# Reshaping a nanobody against an Agromyces cupin

The target was a cupin domain-containing protein from Agromyces: MSSRFQIIATDEAHLREVMPCEDGEVRSRRVFALDGVSLVLISLGRGAVMRDHTARAPILIRGVSGRSVVTIGDERVDLAVGALVQLDAGVPHAVEAIGPAQLLLTVLGSARAHTREVGRKHGDAEASDAEASVAEAPATEASTAPADAR

The starting nanobody was: QVQLVESGGGSVQAGGSLRLSCAASGYSVNRYVIGWFRQAPGKEREGVAALLPSSGRTYYADSVKGRFTVSLDNAKNTVYLQMNSLKPEDTALYYCAALEGPILLSLRPERYDYWGQGTQVTVSA

Folding the sequences together gives this model.
């Protein structure tokens, strides 16, 4: 019986097999969460699009399989296998799969930044975004609408 | 440090075509994202197209989509800009530029590290 560690995936192929995806489909699954850090596996079918996403915490996006493009404003990142990009909290982005692709999203929730200071008024709408990042599983596991472009 | 030299500029009537070349020396273009930019008199330099040689992906300004095509000749370490259906609004000094970090397709001039001296394109009505 193992303690003090866990194996989240054995290799890239394992991650690909865990969550297959139809053309145009987007699926996500949180595969790890501990102490404010989450790992979310995202599978995109050919031509799938994830529009207008924003995380309330800083994130890392790594290409696991296939190829996709991350759009940030008027700039684009080619996310091939092994590519890694970091986005600050609140940065809007979109992802489009070229062919079937998987991404691994690391959400860097701020354990030290969890502070609700006395005297903070209504104005801090982002007060708990790092902690309230939809790291809660229920809302993030369902597949999205068909990923067809509008 | 890569050095870039543009060529192929000239004068053409509206509706015509030109092909620009960006010859790179010193380093392979595959180490960079290659962008094409242009500057008309009295205007700011603007992005036209970008190519990521490692994947073949391209990104075009809306104003040139469908008319301009970027391509690569690895053997000559040269990137081309094929410009078709030219309009007077395309008149400008055209530059190629190289950005280190070969995964960011950007049309923002301030991202780019190395620049050529430019080649003039003039499109008459």
């Amino acid at each position: 019986m193992s303690s003090r560690f866990q194996i989240i995936a054995t290799d890239e192929a394992h991650l690909r097999e865990v969550m297959p995806c139809e053309d145009g489909e987007v699926r996500s699954r949180r595969v790890f969460a501990l102490d404010g850090v989450s790992l979310v596996l995202i599978s995109l079918g050919r031509g799938a699009v994830m529009r207008d996403h924003t995380a309330r915490a800083p994130i890392l996006i790594r290409g696991v399989s296939g190829r996709s493009v991350v759009t940030i404003g008027d700039e684009r990142v080619d996310l091939a296998v092994g590519a890694l990009v970091q986005l600050d909290a609140g940065v809007p982005h979109a992802v489009e799969a070229i062919g079937p692709a998987q991404l691994l999203l690391t959400v860097l929730g701020s354990a030290r930044a969890h502070t609700r200071e006395v005297g903070r008024k209504h104005g801090d709408a982002e007060a708990s975004d790092a902690e309230a990042s939809v790291a809660e599983a229920p809302a993030t596991e369902a597949s999205t609408a068909p990923a067809d472009a509008r | 440090q890569v050095q870039l030299v543009e060529s192929g500029g000239g004068s053409v009537q509206a509706g015509g075509s030109l092909r620009l070349s960006c010859a790179a020396s010193g380093y392979s273009v595959n180490r960079y994202v290659i962008g094409w930019f242009r500057q008309a008199p009295g205007k700011e330099r603007e992005g036209v197209a970008a190519l990521l040689p490692s994947s073949g992906r391209t990104y075009y300004a809306d104003s040139v989509k469908g008319r301009f095509t970027v391509s690569l000749d690895n053997a000559k370490n040269t990137v081309y800009l094929q410009m078709n259906s030219l309009k007077p609004e395309d008149t400008a000094l055209y530059y190629c530029a190289a950005l280190e970090g070969p995964i960011l397709l950007s049309l923002r001039p301030e991202r780019y590290d190395y620049w050529g001296q430019g080649t003039q394109v003039t499109v008459s009505a």

The site centred on a target strand, Glu75, Arg76, Val77 and Asp78, with the loop residues Asp74 and Arg67 nearby. It offered backbone for hydrogen bonding and a largely charged set of side chains.

All structures were computed, and each change's effect was inferred from those predictions rather than measured. Numbering is sequential along each chain and follows no antibody scheme.

## 1. Leu104 to His

In the nanobody's CDR3, Leu104 only grazed target Glu75, Arg76 and Val77. With histidine there, predicted binding was weaker than for the starting design, which remained the working design. The candidate had no reliable pose, so I can only suggest that a polar ring disturbed the loop.

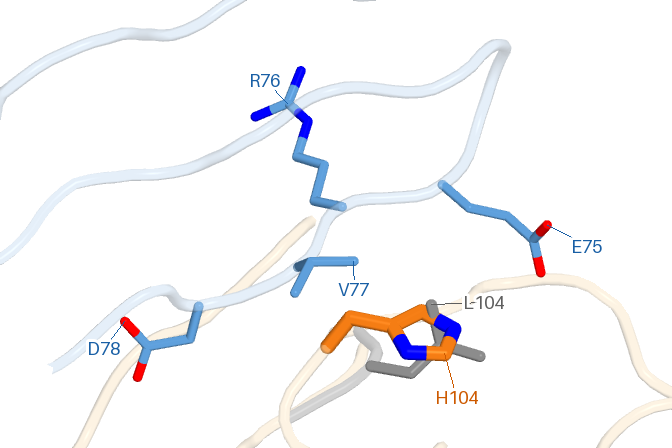
Leu104 (gray) to His (orange), overlaid on the earlier pose, with target Glu75 through Asp78 in blue. In every panel, a dashed line is a polar contact in that particular model; some don't hold up in repeat predictions, and the text doesn't count them.

## 2. Ile103 to Val and Leu104 to Ile

Binder Ile103 rested against target Val77 and made a backbone hydrogen bond with Asp78, next to the lightly engaged Leu104. Of the two designs, the working design was the better predicted binder. The candidate could not be placed with confidence. Both changes kept hydrophobic side chains, which suggests that shape mattered at one position or both.

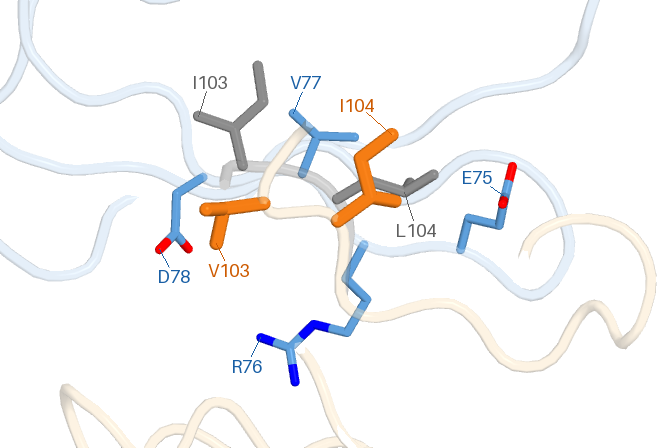
Ile103 to Val and Leu104 to Ile, beside target Glu75 through Asp78.

## 3. Arg57 to Lys and Tyr59 to Asn

In CDR2, Arg57 lay against target Val69 and Asp78. Tyr59 touched target Asp74 and Arg76 and hydrogen-bonded to the Asp74 backbone. The computed effect of changing both was unfavorable, and no dependable pose emerged. Asparagine may have lacked tyrosine's reach, but the two changes cannot be separated.

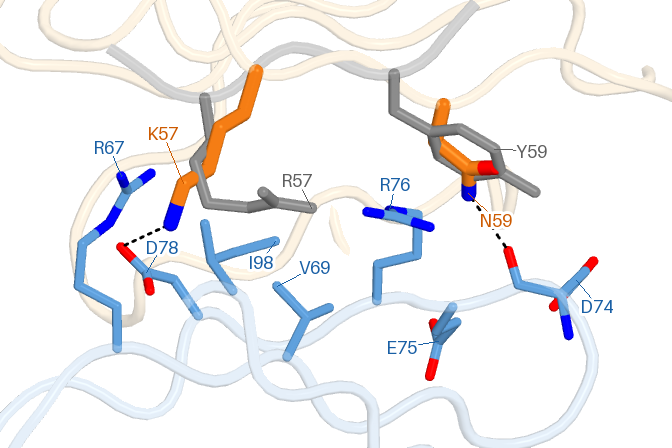
Arg57 to Lys and Tyr59 to Asn, with target Val69, Asp74, Arg76 and Asp78.

## 4. Ser106 to His

Ser106 of CDR3 sat against target Glu75 and hydrogen-bonded to it. The histidine candidate was expected to bind less well than the working design. Its placement was uncertain, though a ring could plausibly crowd a spot where a small hydroxyl had fitted.

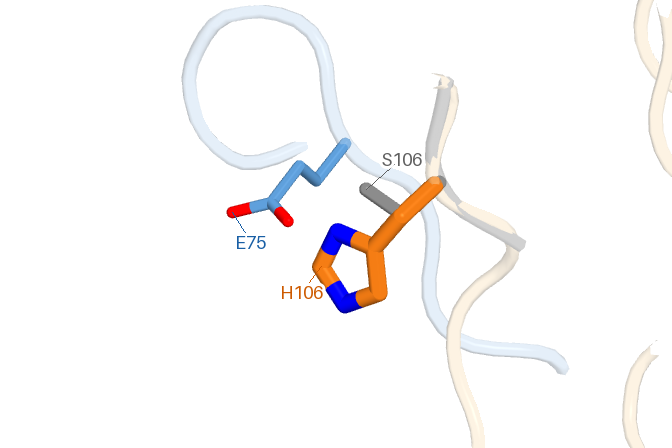
Ser106 to His, overlaid on the earlier pose, beside target Glu75.

## 5. Asn30 to Arg and Ile103 to Leu

Asn30 in CDR1 had no consistent partner, whereas Ile103 met target Val77 and Asp78. The prediction preferred the working design and left the candidate's contacts unresolved. Losing isoleucine's beta branch, which favors an extended backbone, may have hurt, although the new arginine could also have been responsible.

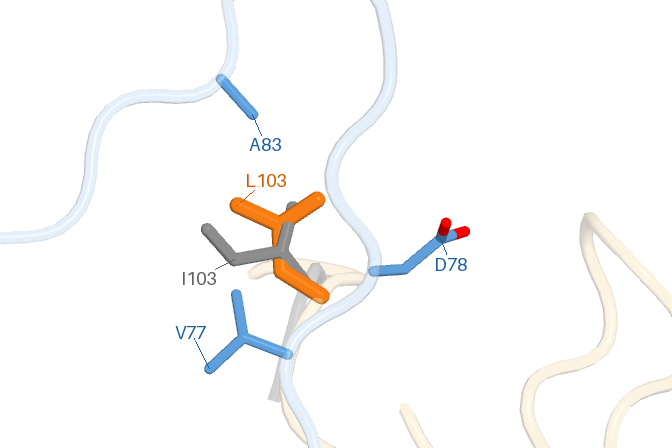
Ile103 to Leu, with target Val77, Asp78 and Ala83.

## 6. Leu52 to Arg and Ser55 to Asp

Both CDR2 residues engaged target Asp78, Leu52 by packing and Ser55 through a hydrogen bond. The modelled effect on binding was unfavorable, with no trustworthy pose. Replacing a hydrogen-bond donor with a carboxylate beside Asp78 would invite repulsion, and arginine may have fitted poorly in leucine's place.

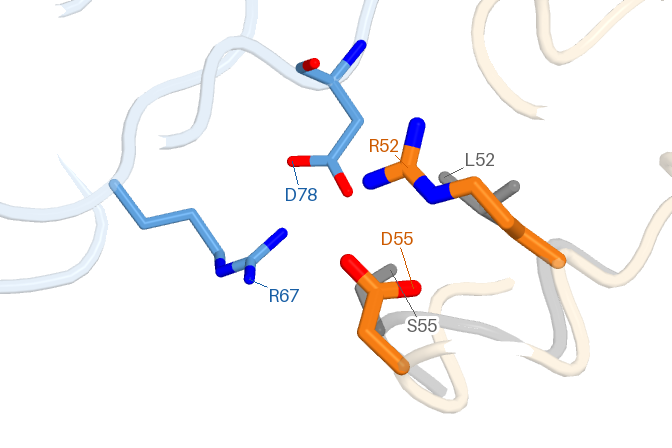
Leu52 to Arg and Ser55 to Asp, overlaid on the earlier pose, with target Arg67 and Asp78.

## 7. Thr58 to Pro

Thr58 in CDR2 made no lasting contact with the target. With proline, predicted binding was better, and this candidate became the working design. Pro58 found no partner either, and binder Arg57 stopped packing against target Asp78, so the contacts do not explain the gain. Proline may have restrained the local backbone usefully.

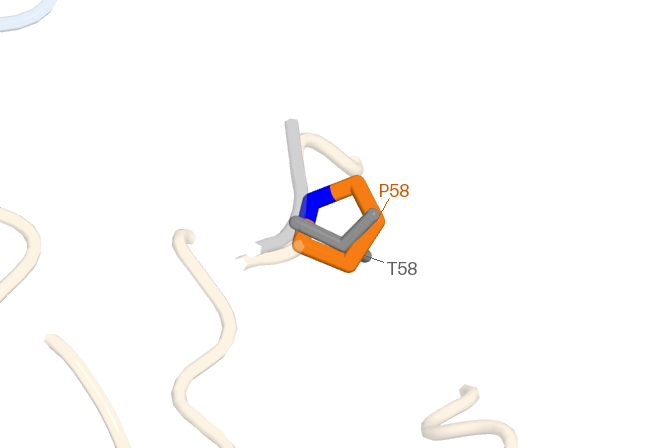
Thr58 to Pro, with no target residue close enough to draw.

## 8. Ile103 to Leu and Arg111 to Ser

In CDR3, Ile103 lay along target Val77 and Asp78, while Arg111 formed a salt bridge with Glu75. Of the two designs, the working design was by far the better predicted binder. No convincing pose was found for the candidate. Serine could not supply that salt bridge, and leucine at 103 had now figured in two setbacks, though never alone.

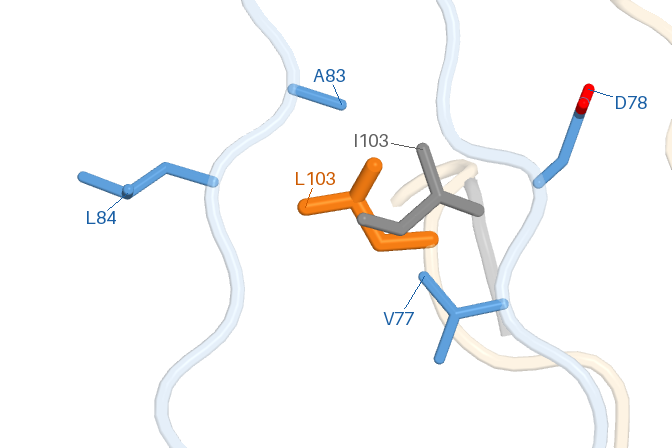
Ile103 to Leu, overlaid on the earlier pose, with target Val77, Asp78, Ala83 and Leu84.

## 9. Arg57 to Pro and Tyr59 to Val

Binder Arg57 now leaned on target Val69 and Ile98, and Tyr59 both packed and hydrogen-bonded with Asp74 and Arg76. The predicted effect was roughly neutral, so the working design stayed. Both new residues merely brushed target Arg76, while binder Leu105 gained packing against it. Either the old contacts were dispensable or something, perhaps that new packing, compensated.

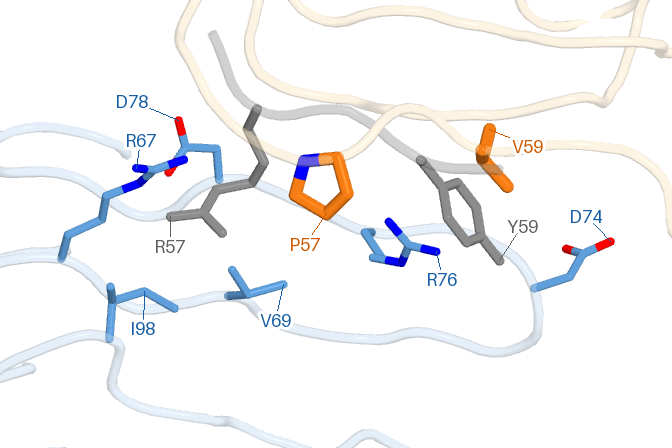
Arg57 to Pro and Tyr59 to Val, with target Val69, Asp74, Arg76 and Ile98.

## 10. Leu104 to Thr

Binder Leu104 still made only glancing contact with target Glu75 through Val77. With threonine, predicted binding was far worse, and the pose was indeterminate. Two single changes to more polar residues had now failed here, suggesting that leucine supported the conformation of CDR3 despite its sparse target contacts.

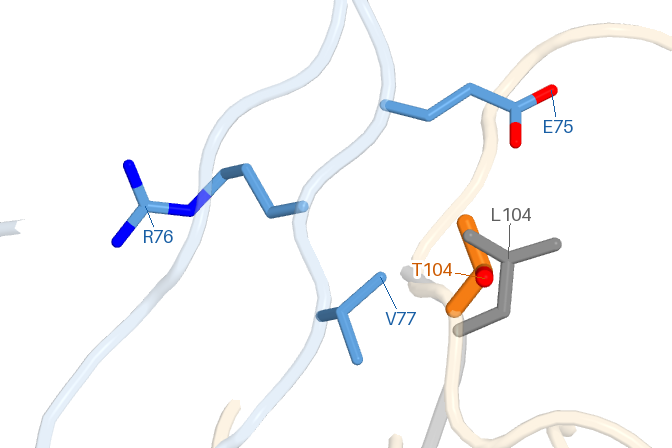
Leu104 to Thr, beside target Glu75, Arg76 and Val77.

## 11. Val33 to Ser and Gly101 to Val

Neither Val33 in CDR1 nor Gly101 in CDR3 touched the target consistently. The candidate was the better predicted binder, and both changes were carried forward. The new residues also lacked steady partners, leaving the gain unexplained by contacts. Replacing glycine might have stiffened CDR3, but neither change can take the credit alone.

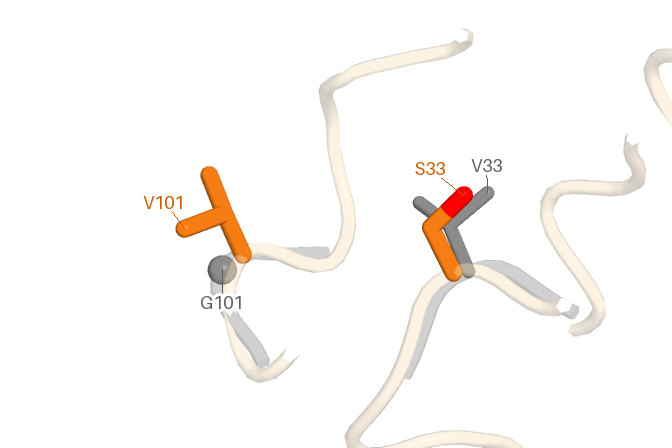
Val33 to Ser and Gly101 to Val, with no target residue near enough to show.

## 12. Leu52 to Tyr and Ser106 to His

Binder Leu52 rested on target Asp78, and Ser106 hydrogen-bonded to Glu75. The computed effect was strongly unfavorable, and the candidate had no secure placement. Both changes added bulk at existing contacts, so crowding is plausible. Histidine at 106 had already hurt by itself, leaving tyrosine's share unknown.

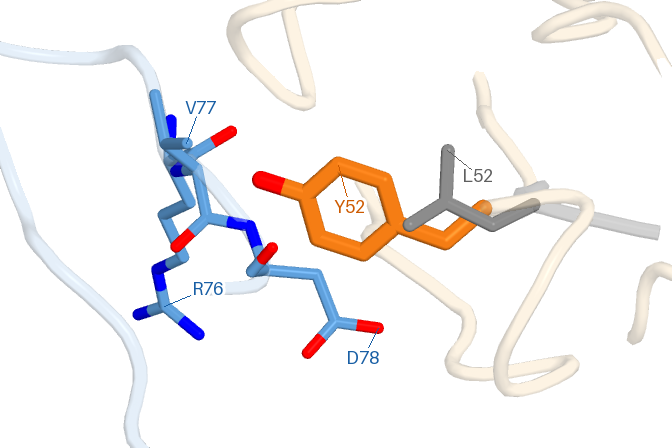
Leu52 to Tyr, overlaid on the earlier pose, with target Arg76, Val77 and Asp78.

## 13. Arg57 to Leu and Arg111 to Leu

Binder Arg57 now touched target Val69 and formed a salt bridge with Asp78, but lay near the like-charged Arg67. Binder Arg111 paired with target Glu75. The candidate was expected to bind less well than the working design.

Leu57 packed against Val69 and Asp78, Leu111 scarcely reached Glu75, and binder Arg108 lost its salt bridge to target Asp74. Reduced charge pairing seems the likeliest cause.

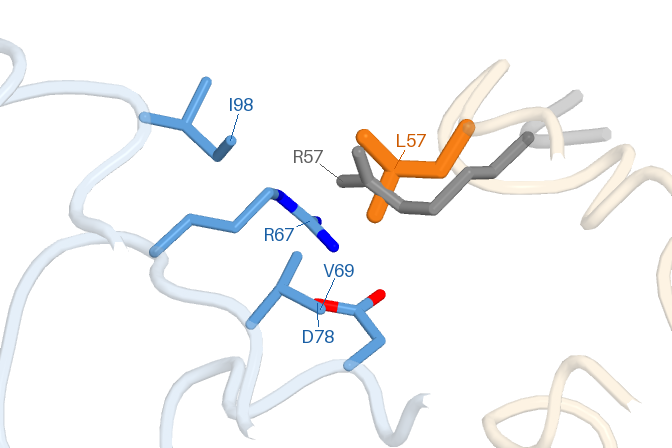
Arg57 to Leu, with target Arg67, Val69, Asp78 and Ile98.

## 14. Arg57 to Ser and Asp113 to Asn

Binder Arg57 still contacted target Val69 and Asp78 close to Arg67, while Asp113 in CDR3 had no regular partner. The prediction favored the candidate, which became the working design.

Ser57 hydrogen-bonded to target Arg67, and Asn113 made no steady contact. Trading repulsion for a hydrogen bond may have helped. However, the candidates with proline or leucine at 57 had also removed the charge without a net gain, and Asn113 may have contributed.

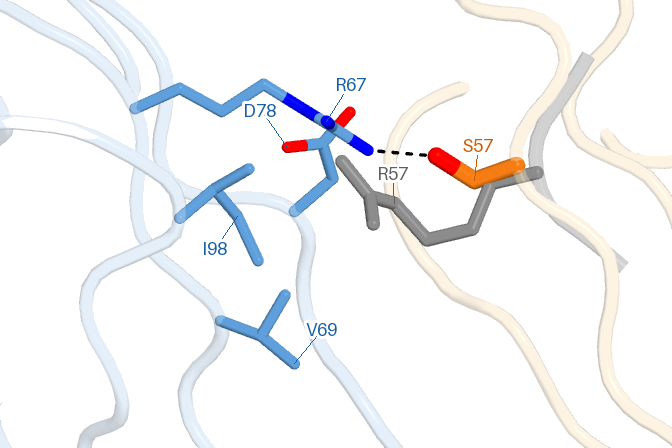
Arg57 to Ser, with target Arg67, Val69, Asp78 and Ile98.

## 15. Leu52 to Gly and Leu105 to Asp

Binder Leu52 lay against target Asp78, and Leu105 shared a backbone hydrogen bond with Arg76. The modelled effect was strongly unfavorable.

Gly52 lost the contact, while Asp105 kept the backbone bond. Binder Ser57 traded its bond to target Arg67 for a backbone hydrogen bond with Arg76. Binder Tyr59 lost its bond to Asp74 and gained packing on Glu75, while Leu107 paired with the Asp74 backbone. Lost packing, an added acid near an acidic patch, or both may have shifted the interface.

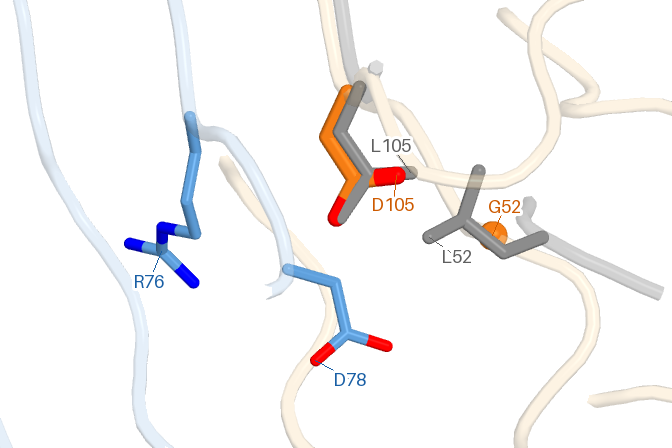
Leu52 to Gly and Leu105 to Asp, with target Arg76 and Asp78.

## The final design

The best design was candidate 14: QVQLVESGGGSVQAGGSLRLSCAASGYSVNRYSIGWFRQAPGKEREGVAALLPSSGSPYYADSVKGRFTVSLDNAKNTVYLQMNSLKPEDTALYYCAALEVPILLSLRPERYNYWGQGTQVTVSA

It carried Val33 to Ser, Arg57 to Ser, Thr58 to Pro, Gly101 to Val and Asp113 to Asn. Its predicted binding was far better than the starting design's, with moderate confidence in the modelled interface.

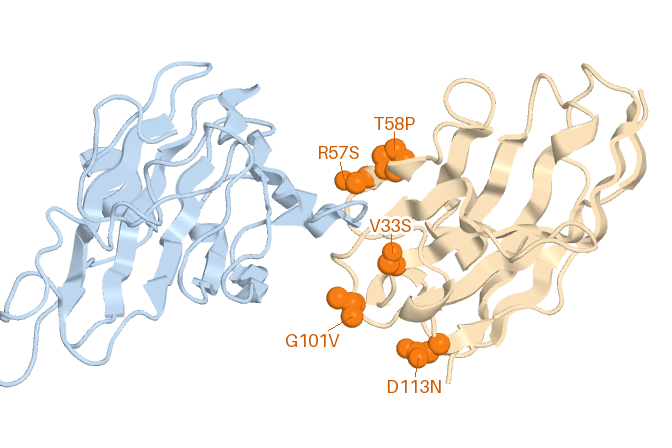
The final complex, with the target pale blue, the binder pale orange and the changed side chains as orange spheres.

## What this target wants

The predictions favored a CDR3 that paired with the target strand through the backbones of Ile103 and Leu105, with isoleucine against Val77 and leucine kept at 104. They also favored complementing the target's acids: a small hydroxyl at 106 and arginines at 108 and 111 for the Asp74 and Glu75 patch, and Leu52 and Ser55 for Asp78. Serine at 57 suited target Arg67, while Tyr59 was replaceable in one pairing.

They argued against polar residues at 104 and bulk at 106. Less certainly, since these changes came in pairs, they disfavored acids at 55 or 105 and replacing Leu52, Ile103 or Arg111. Every predicted gain kept those core residues and included a change at a position with no steady target contact.